Biochemist: The target is a LuxR-family regulatory protein from Enterobacterales, possibly just one domain of it, and the binder is a nanobody.

Target: MKPFYINNLPAYYRLFPKLSKREIEILSMSCAGLDRNEIAIELNISVHTVNNHFNNAVTKYELKSLCKLKALFYFVINESRANSADGLSE

Starting nanobody: QLQLVESGGGLVQAGGSLRLSCTASGSPEVMGWFRQGPGKEREFVAYIIVKTDLRYYADSVKGRFTISRDNAKNTLYLQMNSLKSEDTAVYYCAAIDDSESSEAVWGKGTRVTVSS

Here is the predicted structure of the unmutated complex.
């Protein structure tokens, strides 16, 4: 199993200044197709903790749902050169 | 169904300015600008969260470009100042609406050419 990491984390913070590192990691994994159980295993945390991170991120951006936050994250990260890391789980 | 129409592209000299417009026909939650230069992948330029008016920019345009909205006209703007040849691209408006769909909607694009 390859460890998850974020290449160029400062670029993520500039694009999403309200998100924590953990929230960026979880959103990145979700956009790469991992479900919440897979994310929990990858990060060695509970599914409950994964859910809390998603909920906190959605609240910070006042979007209608996690689905909308993921769409925004995918737009900004996967449709831009800021997401240049070969090491992101996808 | 959300639809987006861009306008305002054209030919401009380096150092010049140009303003792009994008009119939406629905209820977007997020709007943004992306661009694709010759032989390059599409890249993020700026986005705005409609409800909060929070605005975010790519590093390459920060300080030179300003994203804004006229809520009454449902129109997104991109003011581009201090233009450089590397800003030459087709500029796309994009939006995430407030429907149950998770898919983004894209405009057809407007071409900006910056001559030296």
């Amino acid at each position: 199993m390859k460890p998850f990491y974020i290449n160029n984390l400062p670029a993520y913070y500039r694009l999403f200044p309200k998100l924590s590192k953990r929230e960026i990691e979880i959103l990145s994994m979700s956009c790469a197709g991992l479900d919440r159980n897979e994310i929990a295993i990858e990060l060695n945390i509970s599914v409950h903790t994964v859910n809390n991170h998603f909920n906190n991120a959605v609240t910070k951006y006042e979007l209608k749902s996690l689905c909308k936050l993921k769409a925004l994250f995918y737009f900004v990260i996967n449709e831009s050169r800021a997401n240049s890391a070969d090491g992101l789980s996808e | 169904q959300l639809q987006l129409v861009e306008s305002g592209g054209g030919l401009v000299q380096a150092g010049g300015s140009l303003r792009l417009s994008c009119t939406a026909s629905g209820s977007p939650e997020v709007m943004g600008w992306f661009r694709q230069g010759p032989g390059k992948e599409r890249e993020f330029v700026a986005y705005i969260i409609v409800k909060t008016d929070l605005r975010y920019y790519a590093d390459s345009v920060k300080g030179r470009f300003t994203i804004s909205r006229d809520n009454a006209k449902n129109t997104l703007y991109l003011q581009m100042n201090s233009l450089k040849s590397e800003d030459t691209a087709v500029y796309y408006c994009a939006a995430i609406d407030d429907s149950e769909s998770s898919e983004a909607v894209w405009g057809k694009g407007t071409r900006v050419t910056v001559s030296s």

Where is the site?

Structural biologist: It is a mostly helical surface, formed by target residues from Arg14 to Lys18 and between Tyr61 and Arg81. Numbering runs sequentially along each chain, not by an antibody scheme. All structures and outcomes here are computed predictions, not measurements. Each variant is compared with the template, the best design so far.

Biochemist: Is L54F an upgrade?

Structural biologist: The starting nanobody cannot be placed reliably, so its Leu54 has no assignable partner. The prediction is more of a sidegrade. An aromatic ring here leaves the pose just as uncertain, and the template stays.

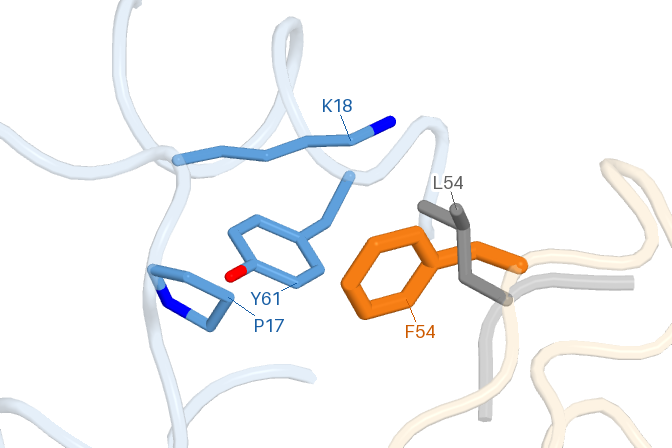
L54F near target Pro17, Lys18 and Tyr61, with the old side chain gray, the new one orange and target residues blue. Throughout, dashed lines are the polar contacts of just the one model drawn; a bond that most other predictions lack is treated as absent in the text.

Biochemist: After V30M, does binding go down?

Structural biologist: Binder Val30 has no dependable contacts either. Yes, predicted binding goes down. The longer methionine yields no settled pose, so contacts cannot explain the drop.

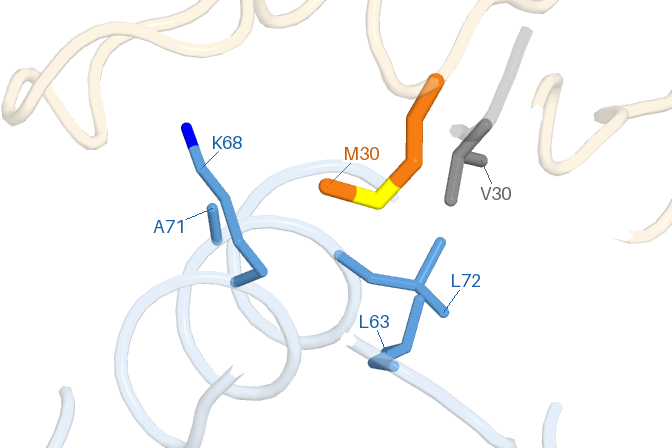
V30M near target Leu63, Lys68, Ala71 and Leu72.

Biochemist: Is E29Q/D98W/A104Y an improvement over the template?

Structural biologist: What binder Glu29, Asp98 and Ala104 touch is unclear. No, it is a predicted step backward. Two negative charges go and two aromatic side chains arrive, but the placement remains uncertain and no single edit can be blamed.

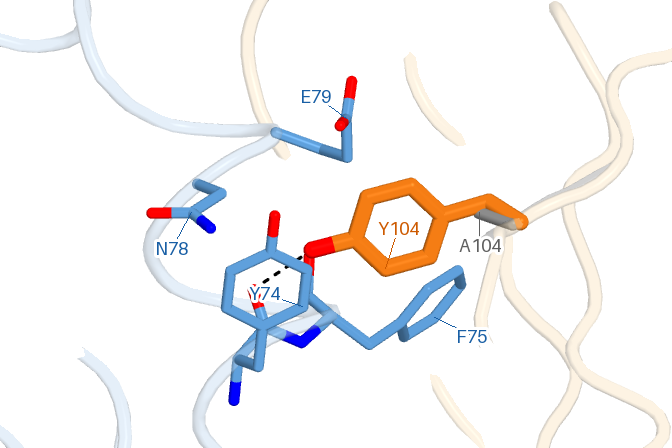
A104Y near target Tyr74, Phe75, Asn78 and Glu79, with the old binder laid onto the new pose.

Biochemist: Would ordering L54Y/Y56L give me a better binder?

Structural biologist: Binder Leu54 and Tyr56 start without defined partners. Yes, a better binder is predicted. A credible pose appears, with Tyr54 against target Lys18 and Leu56 against target Leu15 and Pro17. A ring can lie along lysine's hydrocarbon stem, and leucine plausibly suits the nonpolar patch beside it. Their contributions cannot be separated, and both enter the template.

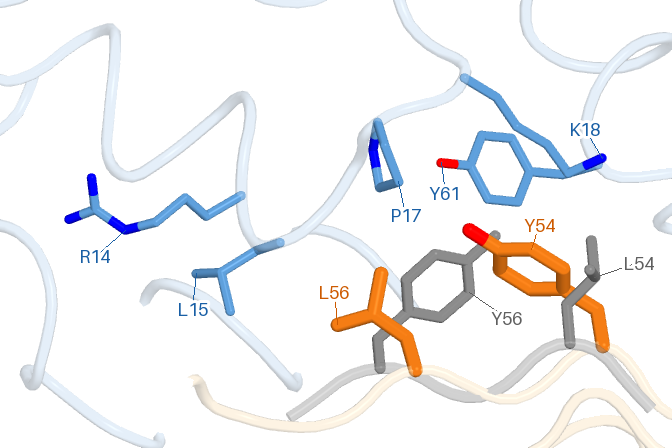
L54Y/Y56L near target Leu15, Pro17, Lys18 and Tyr61.

Biochemist: Is L56V/D97E/S102T bad news for binding?

Structural biologist: Binder Leu56 rests on target Leu15 and Pro17, Asp97 makes a backbone hydrogen bond and a salt bridge with target Lys68, and Ser102 grazes target Cys67 and Ala71. No, the predicted news is neutral. Val56 keeps both partners, Glu97 keeps only the hydrogen bond, and Thr102 settles against Cys67. Binder Glu29 also reaches target Leu63, while binder Tyr47 contacts and hydrogen-bonds to target Tyr61. These gains may offset the lost salt bridge. The template is unchanged.

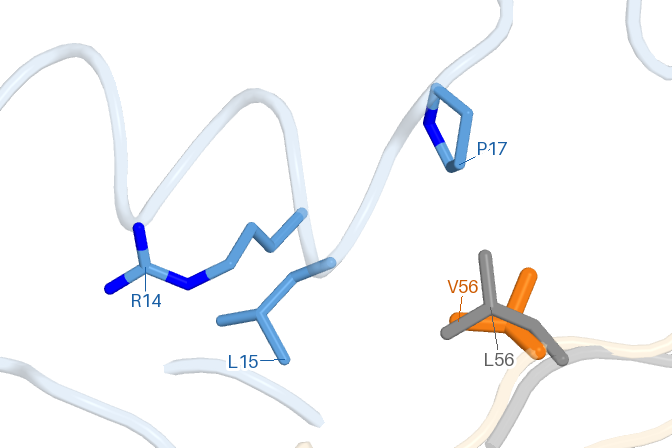
L56V near target Arg14, Leu15 and Pro17.

Biochemist: Is T52K an upgrade?

Structural biologist: Binder Thr52 sits against target Glu62. No, it is a predicted downgrade. Lysine still touches Glu62 but forms no salt bridge, despite the opposite charges. A compact side chain may fit here more easily than a long, flexible one.

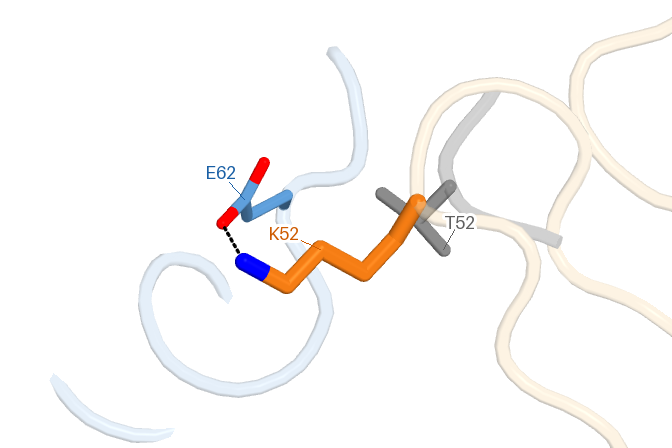
T52K beside target Glu62.

Biochemist: After L56V/A94F/D97E, does binding fall?

Structural biologist: Binder Leu56 covers target Leu15 and Pro17, Ala94 only brushes target Phe75, and Asp97 pairs with target Lys68. No, predicted binding rises instead. Phe94 now lies against Phe75, Val56 keeps its patch, and Glu97 retains the backbone hydrogen bond without the salt bridge. Binder Glu41 gains a salt bridge with target Arg81, and binder Tyr47 meets target Tyr61.

Filling a gap with aromatic packing is a plausible reason, since the other two edits gave no gain alongside S102T, but no variant isolates A94F. All three join the template.

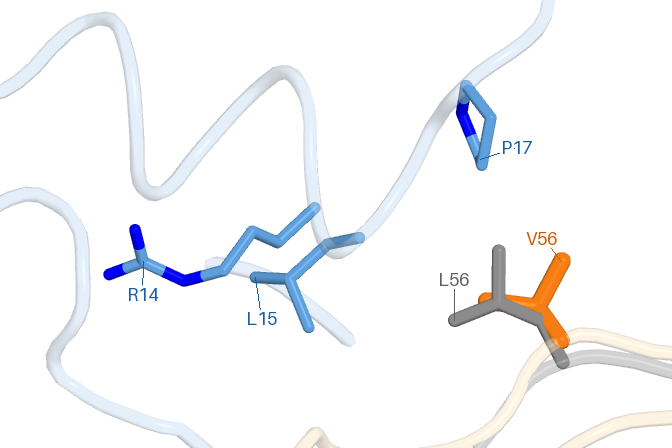
L56V beside target Arg14, Leu15 and Pro17.

Biochemist: Does T52R/V56I/S102Q improve on that template?

Structural biologist: Binder Thr52 touches target Glu62, Val56 touches target Leu15 and Pro17, and Ser102 skims target Cys67, Lys68 and Ala71. No, the prediction is a step backward. Arg52 forms a salt bridge with Glu62 and a hydrogen bond to the backbone of target Lys60, but approaches the positive target Lys18. Ile56 keeps the same partners, while Gln102 leans on Cys67 and hydrogen-bonds to Lys68.

Elsewhere, binder Glu29 and Ile96 gain packing, while Phe34, Tyr47 and Asp98 lose some. Charge repulsion and those losses may outweigh the new bonds, though the edits cannot be judged separately.

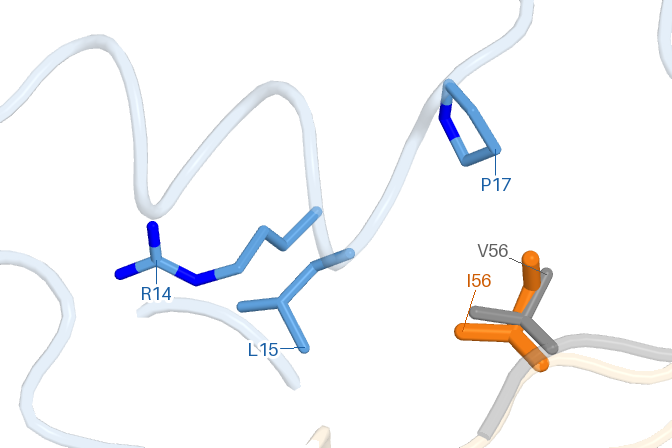
V56I near target Arg14, Leu15 and Pro17.

Biochemist: Would I get a better binder by ordering I49Y/S99D?

Structural biologist: Binder Ile49 nestles against target Tyr61 and Leu63, and Ser99 has a backbone hydrogen bond with target Lys68. No, expect a far worse binder. The nanobody no longer has a reliable placement. Tyrosine may crowd the space isoleucine filled, or aspartate may disturb the loop around Lys68.

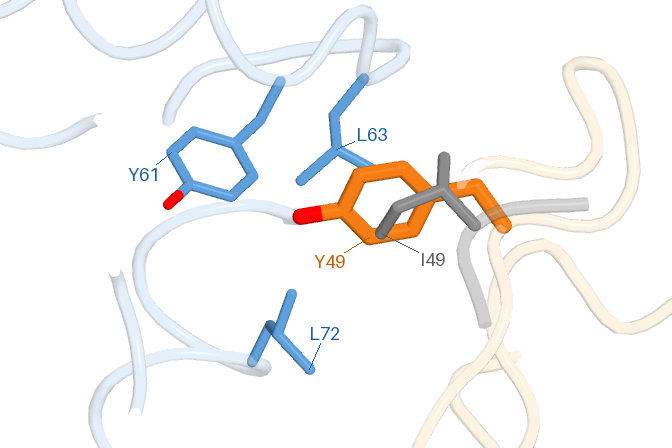
I49Y near target Tyr61, Leu63 and Leu72.

Biochemist: Frankly, is Y54W/I96W bad news?

Structural biologist: Binder Tyr54 lies against target Lys18 and Tyr61, and Ile96 against target Ala71 and Leu72. Yes, predicted binding suffers badly. Trp54 keeps its partners, but Trp96 trades Leu72 for target Lys68 and Phe75. Although binder Glu29 gains a salt bridge with Lys68, binder Phe34 leaves target Val76 and Ser80, and binder Glu41 loses packing against target Arg81. The bulky rings may together shift how the nanobody sits.

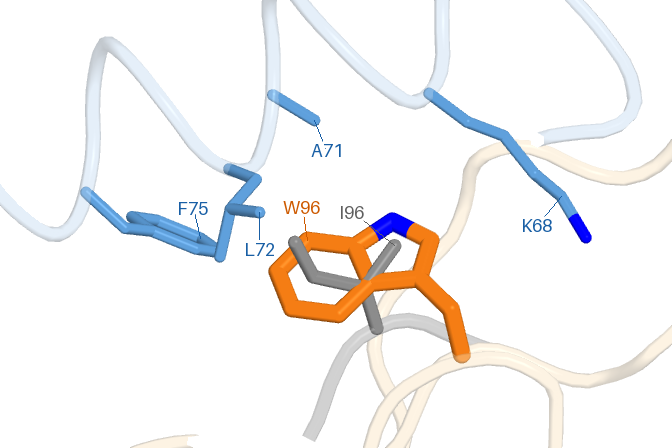
I96W near target Lys68, Ala71, Leu72 and Phe75.

Biochemist: Is Y54Q an upgrade?

Structural biologist: Binder Tyr54 spans target Lys18 and Tyr61. No, a downgrade is predicted. Glutamine hydrogen-bonds to Lys18 and the backbone of target Lys60 but loses Tyr61, and binder Phe34 and Glu41 also lose packing. The polar bonds apparently do not replace what the ring provides.

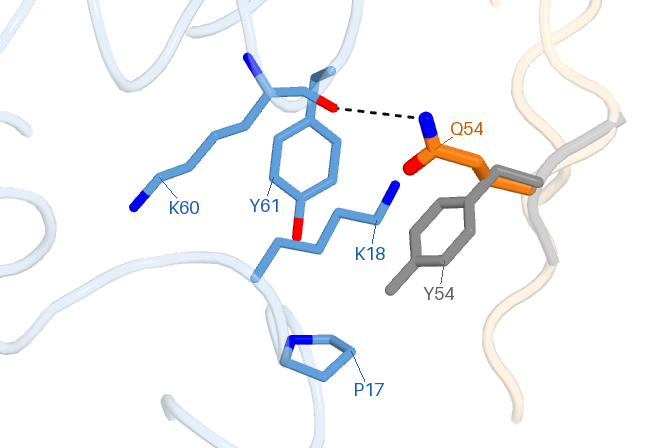
Y54Q near target Pro17, Lys18, Lys60 and Tyr61.

Biochemist: Does binding go down after I96Y?

Structural biologist: Binder Ile96 sits on target Ala71 and Leu72. Yes, it goes down in the prediction. Tyrosine keeps both and adds target Lys68. Binder Glu29 and Arg42 gain contacts, while Phe34 and Glu41 again lose packing. A rigid ring may be awkward against this stretch of helix.

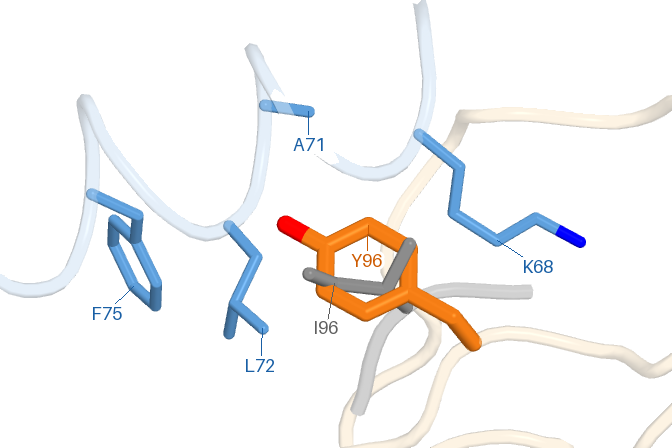
I96Y near target Lys68, Ala71, Leu72 and Phe75.

Biochemist: Is Y47F/F94H/S101F an improvement?

Structural biologist: Binder Tyr47 hydrogen-bonds to the backbone of target Leu15 and touches target Tyr61 and Leu72. Binder Phe94 meets target Phe75, and Ser101 has a backbone hydrogen bond with target Lys68. No, it is a large predicted step backward, and the pose becomes uncertain. Removing tyrosine's hydroxyl, making position 94 more polar and enlarging a small loop residue could each contribute.

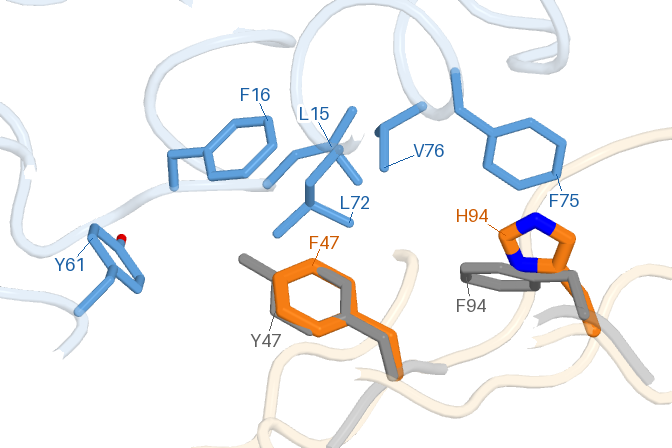
Y47F/F94H near target Leu15, Tyr61, Leu72 and Phe75.

Biochemist: Would ordering E29Q/Y47V/V56L get me a better binder?

Structural biologist: Binder Glu29 touches target Lys64 and hydrogen-bonds to its backbone, Tyr47 links target Leu15, Tyr61 and Leu72, and Val56 covers target Leu15 and Pro17. No, a much worse binder is predicted, with no trustworthy pose. Leu56 was tolerated in an earlier template, and valine at 47 lacks both ring and hydroxyl. That makes Y47V a suspect, though it is not isolated.

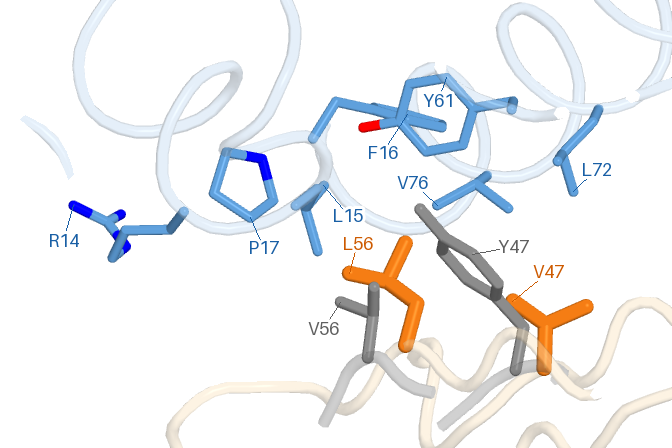
Y47V/V56L near target Leu15, Pro17, Tyr61 and Leu72.

Biochemist: Is I96M bad news for binding?

Structural biologist: Binder Ile96 contacts target Ala71 and Leu72. No, the computed news is neutral, so the template keeps isoleucine. Methionine holds both partners and adds target Lys68 and Phe75. Binder Phe34 and Glu41 lose the same packing as with the aromatic replacements, so those losses alone cannot explain the earlier drops. A flexible chain probably adapts here better than a ring.

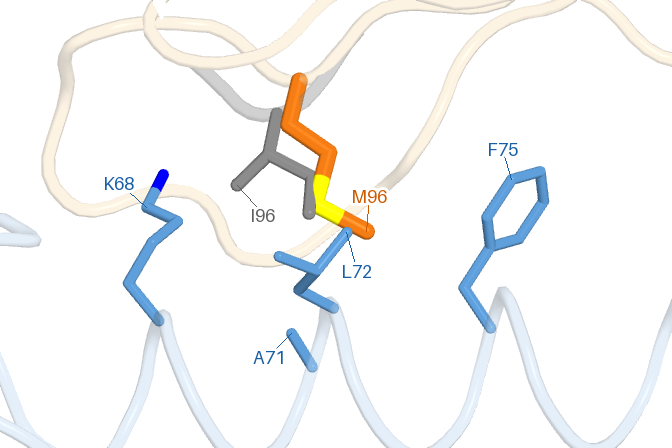
I96M near target Lys68, Ala71, Leu72 and Phe75.

Biochemist: Is Y54P/A104G an upgrade?

Structural biologist: Binder Tyr54 rests on target Lys18 and Tyr61, and Ala104 on target Phe75. No, it is modelled as a downgrade. Proline makes no consistent contact, and glycine hardly reaches Phe75. Binder Ile96 picks up Phe75, but Tyr47 loses target Tyr61 and Ser101 loses its bond with target Lys68. Both edits remove packing surface and alter backbone flexibility, so either could be responsible.

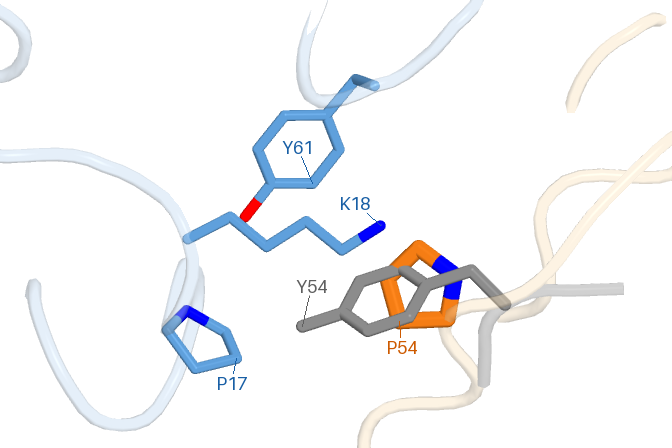
Y54P near target Pro17, Lys18 and Tyr61.

Biochemist: After S102T, does binding go down?

Structural biologist: Binder Ser102 only grazes target Cys67, Lys68 and Ala71. No, predicted binding goes up instead, and the edit is kept. Threonine merely brushes Cys67 and Ala71, and binder Phe34 loses target Val76, so the contacts do not explain the gain. The branched side chain might steady the loop, although the earlier variant combining it with L56V/D97E came out level.

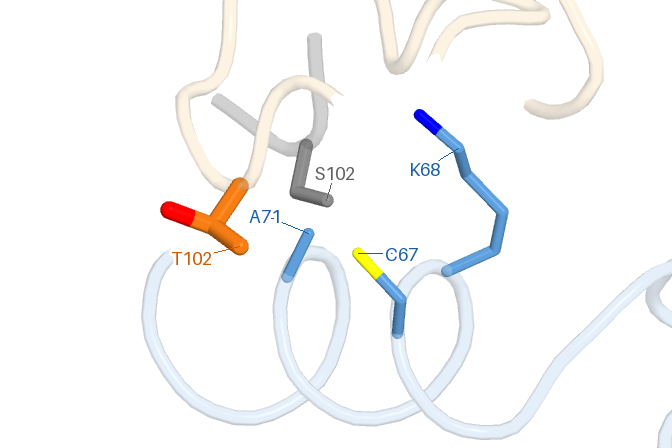
S102T near target Cys67, Lys68 and Ala71.

Biochemist: Which design is best overall?

Structural biologist: The one carrying L54Y/Y56V/A94F/D97E/S102T relative to the start. It is predicted to be far better than the starting nanobody, with moderate confidence in its interface.

Final nanobody: QLQLVESGGGLVQAGGSLRLSCTASGSPEVMGWFRQGPGKEREFVAYIIVKTDYRVYADSVKGRFTISRDNAKNTLYLQMNSLKSEDTAVYYCFAIEDSESTEAVWGKGTRVTVSS

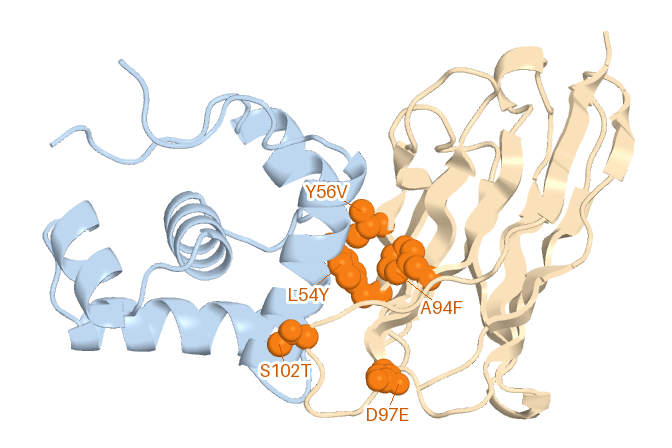
The final complex, with the target pale blue, the binder pale orange and side chains that differ from the start as orange spheres.

Biochemist: So what does this target want from a binder?

Structural biologist: The predictions favor a nonpolar core with carefully sized side chains. On the binder, that means an aromatic ring at 54 for target Lys18 and Tyr61, a modest aliphatic residue at 56 for target Leu15 and Pro17, and Phe94, Ala104 and Trp106 around target Phe75. Binder Tyr47 bonds to the backbone of target Leu15, Ile49 meets target Leu63, and isoleucine or methionine at 96 covers target Ala71 and Leu72.

Around that core, binder residues 97, 99 and 101 make backbone hydrogen bonds with target Lys68, and threonine is favored at 52 and 102. Binder Glu41, Arg42, Asp59 and Asp98 form modelled salt bridges with target Arg81, Glu79, Arg14 and Lys64, respectively.

The predictions argue against long positive side chains at binder position 52, aromatic rings at 96 and losing the ring at 54. Replacing Tyr47 or Ile49 also looks risky, though that evidence comes only from combined edits. They favor side chains that fit the available space over ones that simply add contacts.